# Designing a minibinder against a putative DNA primase/helicase

The target was a putative DNA primase/helicase from Pseudomonadota, possibly just one domain of it.

Target sequence: MLTLAPEAKAAWVEYHNEIEKELASGGELYDVRDVASKSADNVARLATLFQIFEHGMGSAVRVEFVEAASRITAWHLNEARRFFGELALPAELADVARLDTWLIDYCRREQTYLVPVAKLQQGGPGGLRSKASIEAALRELEELGRARLVRDGKKKMVAVNPWLLSKEGNNGAC

Starting binder: SSRANIARILELAFLRIVRDIRRGGMSREEIRQRAEILIRAAERSGFLEEAREFRRYFEGVLRQ

Predicted complex (target, then binder):
């Protein structure tokens, strides 16, 4: 396990402190705070990989690799900030949108309007792995009239609104 | 991510505003403000037809 050289640690702390200033309400990173809060750890991980690739595992991470990793990570973070700032949309709808798309695609492919929750947990969109996260996203879709959680005997199912599955000229079946 | 996901986010955001209008409790100024944020987001992301449809809808709502 590699450590940061003293000057590399100072550079990392400075990056972390700059990020923390911008995470506060009114800061430039507030809208992307989930991504931003992990960025200092990502800098350290990336810098460690650069060190290992260049010099092996026998020495501390040098400052030039922390600085390089910081530039790369800051560029990616600014791209994320640009997307959310330009869209001015709630970031929490990203997961809901992925679930909505996945459900519609599944129903059209399987010719059904009922999706077993087990299938969703096993093969659903990334980031929606836990029962709690799936149920939170489904509650949003239910509030919008697009889907709802139902029971078919002992099994929990997602009932997708059949109107969303209709194509021109079809019988309205899923 | 992807452009298709952005389009779906815009659609869901539109539906949230419509739901909230139907439930009541939003002033006309709140409706105008939320609608303008959505319309600008659609325009900036290159969904110009959707932005025009959103504008038409909300102008109708605000006109009574």
């Amino acid at each position: 396990m590699l450590t940061l050289a003293p000057e590399a640690k100072a550079a990392w702390v400075e990056y972390h402190n700059e990020i923390e200033k911008e995470l506060a309400s009114g800061g430039e990173l507030y809208d992307v705070r989930d991504v931003a809060s992990k960025s200092a750890d990502n800098v350290a991980r990336l810098a460690t990989l650069f060190q290992i690739f260049e010099h092996g595992m026998g020495s501390a991470v040098r400052v030039e690799f922390v600085e390089a990793a910081s530039r790369i990570t800051a560029w990616h973070l600014n791209e994320a900030r640009r997307f959310f700032g330009e869209l001015a949309l709630p970031a929490e709808l990203a997961d809901v949108a992925r679930l909505d798309t996945w459900l519609i695609d599944y129903c059209r492919r399987e010719q059904t309007y009922l999706v077993p929750v087990a299938k969703l947990q096993q093969g659903g969109p990334g980031g929606l792995r836990s029962k709690a996260s799936i149920e939170a996203a489904l509650r949003e879709l239910e509030e919008l009239g697009r889907a709802r959680l139902v029971r078919d005997g002992k099994k929990k199912m997602v009932a997708v609104n059949p109107w969303l599955l209709s194509k021109e000229g079809n019988n309205g079946a899923c | 991510s992807s452009r298709a996901n952005i389009a779906r986010i815009l659609e869901l955001a539109f539906l949230r505003i419509v739901r909230d209008i139907r439930r009541g409790g939003m002033s006309r100024e709140e409706i105008r403000q939320r609608a303008e944020i959505l319309i600008r987001a659609a325009e900036r992301s290159g969904f110009l037809e959707e932005a025009r449809e959103f504008r038409r809808y909300f102008e109708g709502v605000l006109r009574q």

All structures and outcomes here were computed, and none was tested experimentally.

## The binder's first helix

The first variant put histidine in place of Asn5, lysine in place of Arg8 and glutamate in place of Leu15, and was predicted to bind better than the starting design. All three sat on the binder's first helix. His5 settled against the target's Ala94 and Arg98, which asparagine had only grazed. Lys8 kept the salt bridge to the target's Asp100 but lost a hydrogen bond to Thr101. Glu15 formed a salt bridge with the target's Arg146, where leucine had merely packed. No edit could be credited alone, and all three were carried forward in the incumbent, the best design so far.

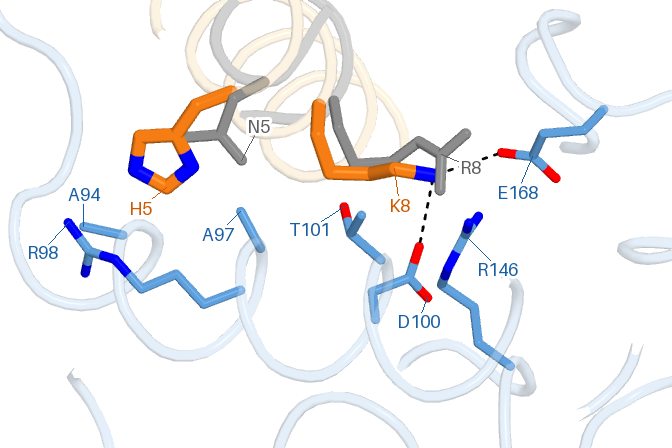
Lysine at 8 and histidine at 5 near the target's Ala94, Arg98 and Asp100, with old side chains gray, new ones orange and target residues blue. In every panel, a dashed line is a polar contact in that particular model; the description keeps to bonds found in a majority of the models.

With threonine in place of Lys8 and, on the second helix, phenylalanine in place of Arg44, the modelled grip was far looser than the incumbent's. Both positions gave up salt bridges, to the target's Asp100 and Glu86 respectively. The binder shifted, and Phe44 lay against the target's Glu79 and Ala80.

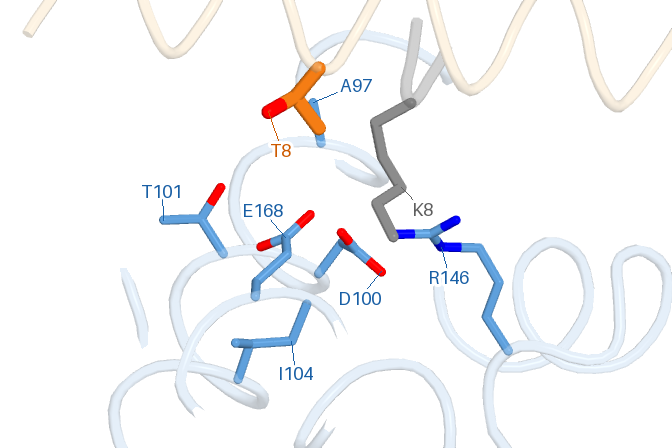
Threonine in place of Lys8, near the target's Ala97 and Asp100.

Phenylalanine in place of Glu15 was estimated to diminish binding. The ring only brushed the target's Leu144 and could not pair with Arg146, suggesting that charge mattered more here than bulk.

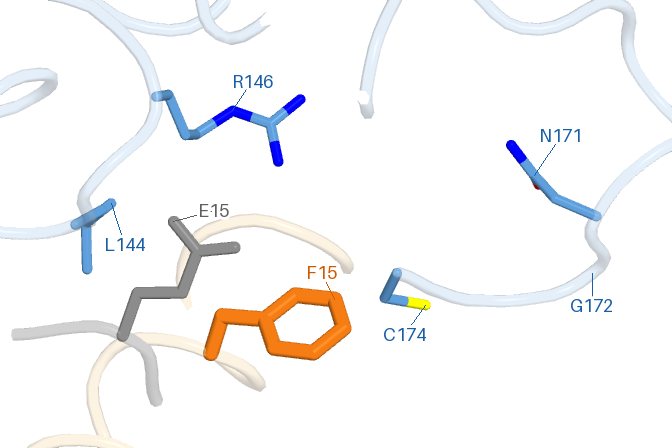
Phenylalanine in place of Glu15, near the target's Leu144 and Arg146.

## Across both binding helices

Glutamate in place of Leu12, valine in place of Ile37 and tryptophan in place of Arg44 came out far worse in the prediction. No reliable binding arrangement emerged. Leu12 had nestled among the target's Val96, Ala97, Leu144 and Arg146, a largely greasy spot probably ill suited to a charge, though the second-helix edits may have contributed.

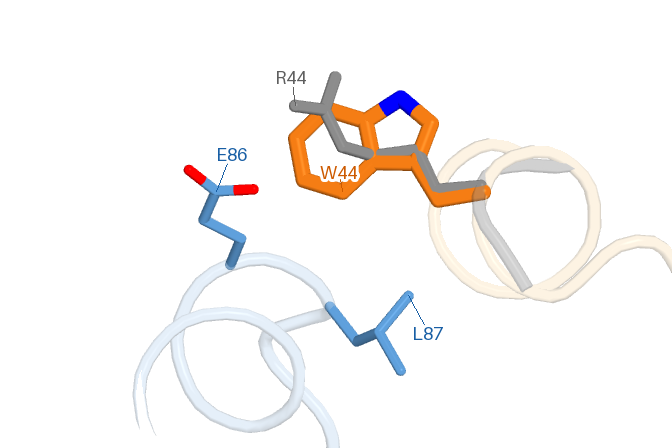
Tryptophan in place of Arg44, overlaid on the incumbent's pose near the target's Glu86 and Leu87.

With histidine in place of Arg23, the binder was expected to bind about as well as the incumbent. The salt bridge from this far end of the first helix to the target's Glu143 vanished, as did the one between binder Arg44 and target Glu86. Apparently neither was essential. The incumbent stayed.

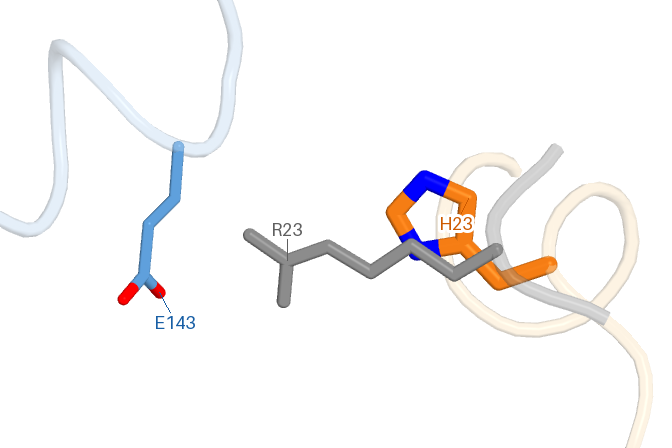
Histidine in place of Arg23, near the target's Glu143.

A variant with valine in place of Leu12, glutamine in place of Glu15 and lysine in place of Arg44 showed inferior predicted binding. The shorter Val12 reached only the target's Val96. Gln15 and Lys44 traded salt bridges for hydrogen bonds, to the target's Arg146 and the backbone of Glu86. Any of these could have been costly.

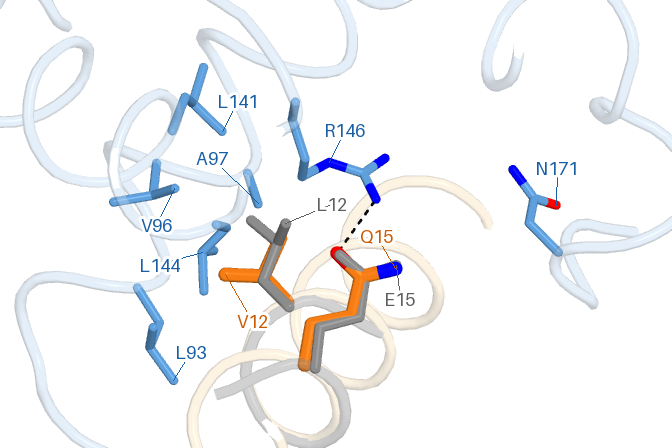
Valine at 12 and glutamine at 15, near the target's Val96, Leu144 and Arg146.

Following lysine in place of Arg19 and methionine in place of Ala41, the target was predicted to be bound far less well. Arg19 had rested on the target's Glu143 and Leu144 and paired with the glutamate, whereas lysine hardly reached Glu143. Met41, on the second helix, added the target's Glu86 to alanine's contact with Leu87. Binder Arg16 also lost its bridge to target Glu92.

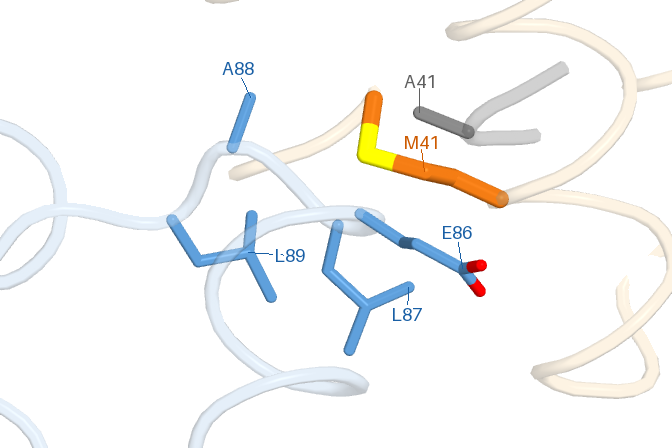
Methionine in place of Ala41, near the target's Glu86 and Leu87.

Once asparagine stood in place of Phe14 and proline in place of Arg16, the computed grip was far looser. The binder found no dependable position. Arg16 had bridged the target's Glu92 and Glu140 while lying on Leu93; proline lacked its charge and may have bent the helix. Phe14 had made no lasting target contact, but might have supported the binder's fold.

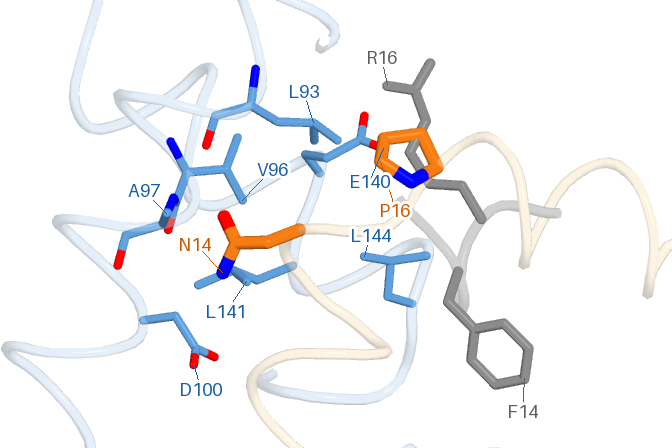
Proline at 16 and asparagine at 14, overlaid on the incumbent's pose near the target's Leu93 and Glu140.

Threonine in place of Ser45 left estimated binding essentially unchanged. The added methyl group turned a glancing contact between the second helix and the target's Leu87 into packing, seemingly too little to matter. The edit was not kept.

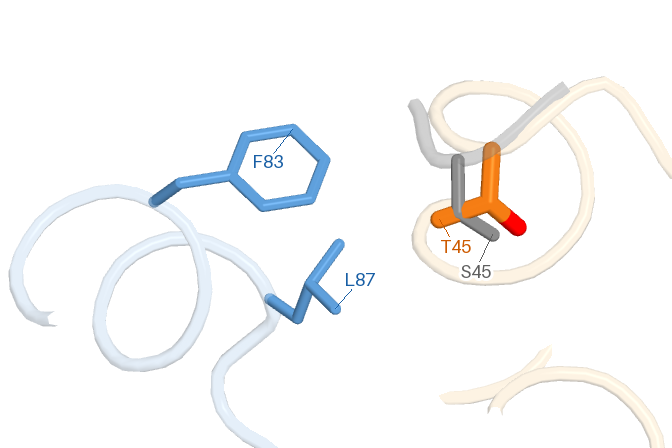
Threonine in place of Ser45, near the target's Phe83 and Leu87.

## Facing the target's Asp100 and Arg146

Arginine in place of Glu11 with aspartate in place of Glu15 was predicted to do worse than the incumbent. Both glutamates had paired with the target's Arg146. Asp15 still did, but Arg11 held no stable contact, making the charge reversal the likelier cause.

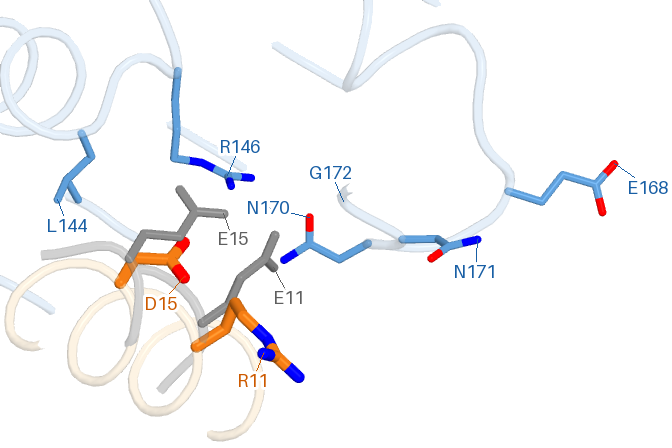
Arginine at 11 and aspartate at 15, near the target's Leu144 and Arg146.

With glutamine in place of Leu12, the binder was expected to bind far worse. No trustworthy complex formed. Since this edit came alone, it suggested that the patch around the target's Val96 and Ala97 tolerated even an uncharged polar group poorly.

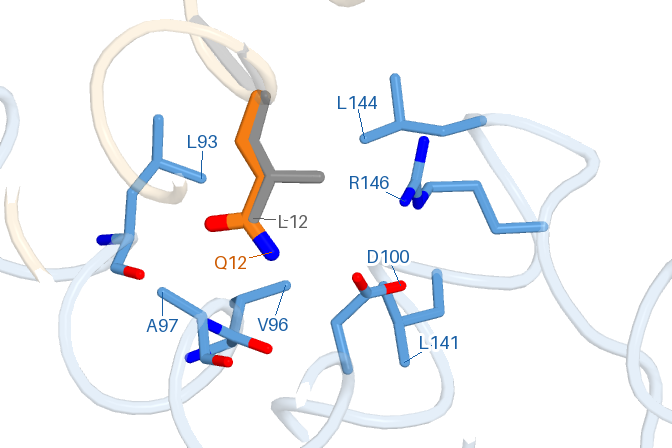
Glutamine in place of Leu12, overlaid on the incumbent's pose near the target's Val96, Ala97 and Leu144.

The variant with lysine in place of Glu15 was inferior in modelled binding. The salt bridge to the target's Arg146 gave way to faint contact with it and Leu144. Like phenylalanine, lysine offered that arginine no negative partner.

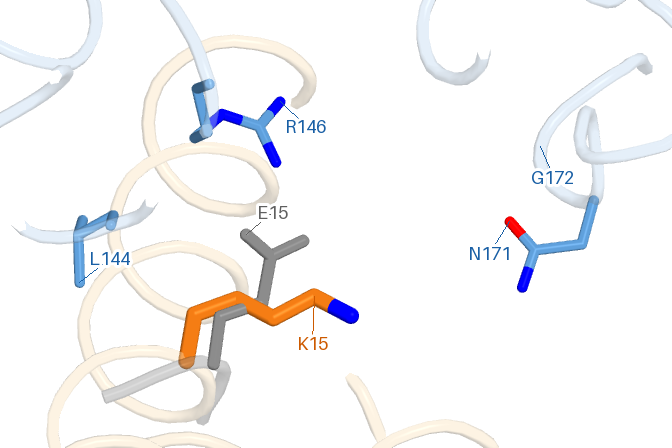
Lysine in place of Glu15, near the target's Leu144 and Arg146.

Tryptophan in place of Lys8 and leucine in place of Phe14 led to far poorer predicted binding. The binder could not be placed with confidence. Tryptophan could not replace lysine's charge pairing with the target's Asp100, although altering Phe14 may also have unsettled the binder.

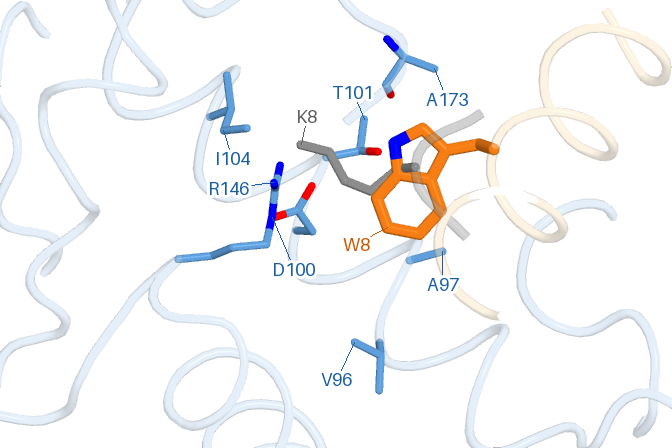
Tryptophan in place of Lys8, near the target's Ala97, Asp100 and Thr101.

With tyrosine in place of Lys8, valine in place of Ile37 and isoleucine in place of Ala41, the modelled hold was far weaker. Again no credible arrangement appeared. The target's Asp100 had lost its positive partner, but the second-helix edits, beside its Leu87 and Ala88, clouded the cause.

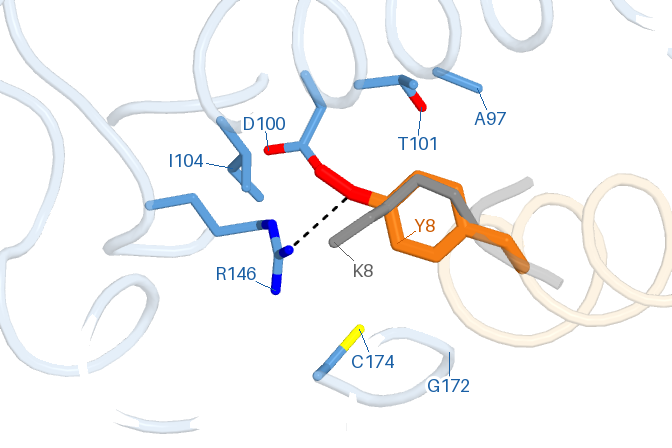
Tyrosine in place of Lys8, near the target's Ala97 and Asp100.

## Around the target's Leu89 and Leu93

Arginine in place of Lys8 with tyrosine in place of Ile9 was estimated to reduce binding. Arg8 kept the bridge to the target's Asp100 and regained the hydrogen bond to Thr101. Tyr9 held on to the target's Leu89 and Leu93, exchanged Phe84 and Ala94 for Leu87 and Pro90, and hydrogen-bonded to the backbone of Leu89 and Pro90. These contacts did not readily explain the drop.

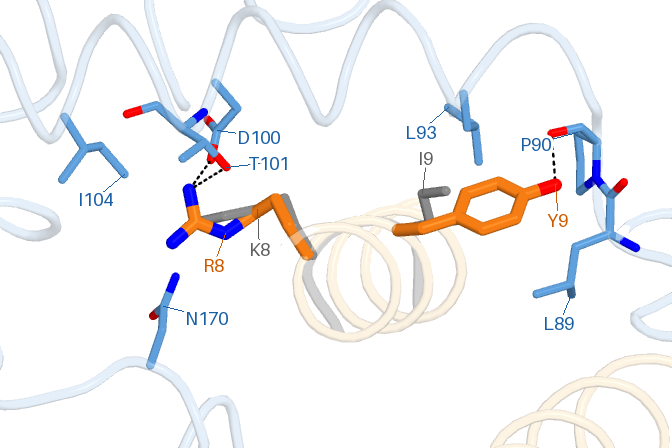
Tyrosine at 9 and arginine at 8, near the target's Leu89, Pro90, Leu93 and Asp100.

Tyrosine in place of Ala13 came out better in predicted binding. Alanine, midway along the first helix, had scarcely reached the target's Leu93. The ring spread over Leu89, Pro90 and Leu93, probably covering hydrophobic surface that had gone unused. This variant became the incumbent.

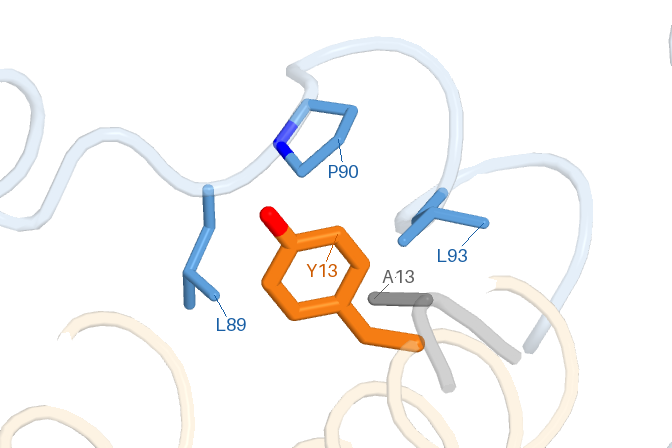
Tyrosine in place of Ala13, near the target's Leu89, Pro90 and Leu93.

With tyrosine in place of Leu12 and leucine in place of Glu50, the binder was expected to bind far worse. No convincing complex resulted. Glu50, on the third helix, had no regular contact with the target, so suspicion fell on fitting a large ring into leucine's niche.

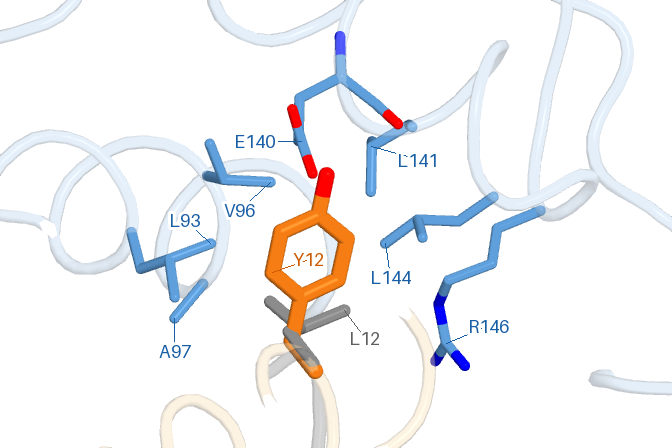
Tyrosine in place of Leu12, overlaid on the incumbent's pose near the target's Val96, Ala97 and Leu144.

The variant with methionine in place of Leu12 was far inferior in computed binding. Methionine retained the target's Val96, Ala97 and Arg146 but touched Asp100 instead of Leu144. That modest change hardly explained so large a fall; leucine's branched shape may have mattered as well as its hydrophobicity.

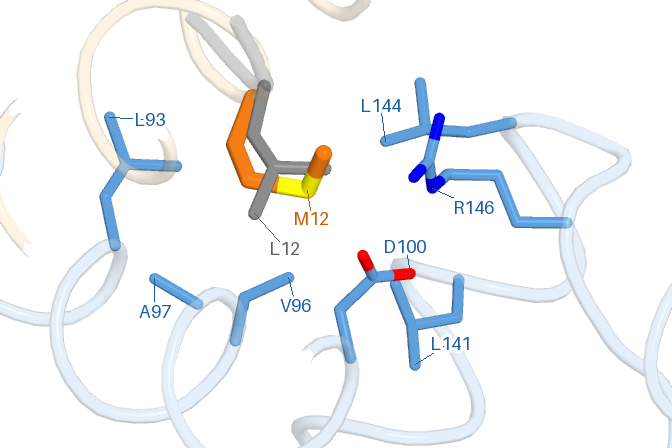
Methionine in place of Leu12, near the target's Val96, Asp100 and Leu144.

## Beside the target's Arg82 and Glu86

Following threonine in place of Ile6 and arginine in place of Gln33, the target was predicted to be bound better than by the incumbent. The binder shifted. Near the start of the first helix, where Ile6 had made no consistent contact, Thr6 lay against the target's Arg82 and Glu86 and hydrogen-bonded to the latter. Binder Arg44 now paired with target Asp31. Position 33, on the second helix, remained without a steady contact, but its contribution could not be separated. Both edits were kept.

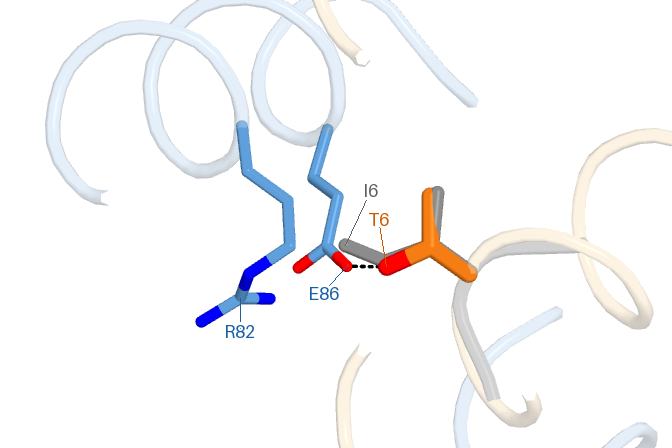
Threonine in place of Ile6, with the old binder overlaid on the new pose near the target's Arg82 and Glu86.

## What the target wants

That variant was the best overall, with a confidently modelled interface and far better predicted binding than the start. It carried His5, Thr6, Lys8, Tyr13, Glu15 and Arg33.

Final binder: SSRAHTAKILELYFERIVRDIRRGGMSREEIRRRAEILIRAAERSGFLEEAREFRRYFEGVLRQ

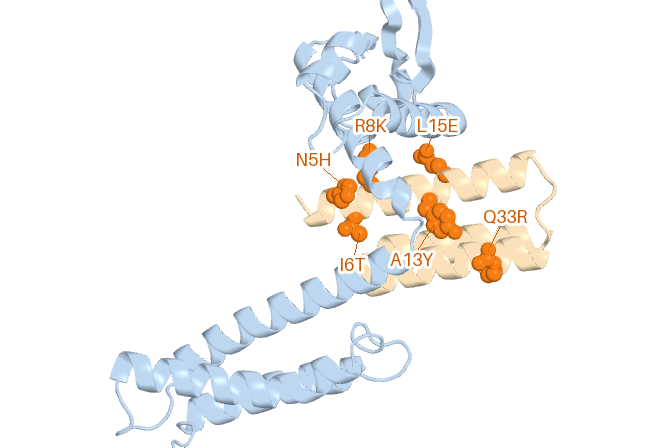
The final complex, with the target pale blue, the binder pale orange and side chains that differ from the start as orange spheres.

The predictions favored a first helix with a hydrophobic center: leucine at 12 against the target's Val96 and Ala97, with isoleucine at 9 and tyrosine at 13 over its Leu89 and Leu93. Around that center they favored complementary charges: acids at 11 and 15 for the target's Arg146, lysine at 8 for its Asp100, and arginines at 16 and 19 for its Glu92, Glu140 and Glu143. Histidine at 5 and threonine at 6 also accompanied gains. Apart from Leu12, Tyr13 and Glu15, these preferences rested on combined edits.

The predictions argued against replacing Leu12, even with methionine, and against removing the charges facing the target's Arg146 or Asp100. Proline within the first helix and larger residues at 41 appeared only in much poorer variants, while positions 23 and 45 tolerated the changes tried.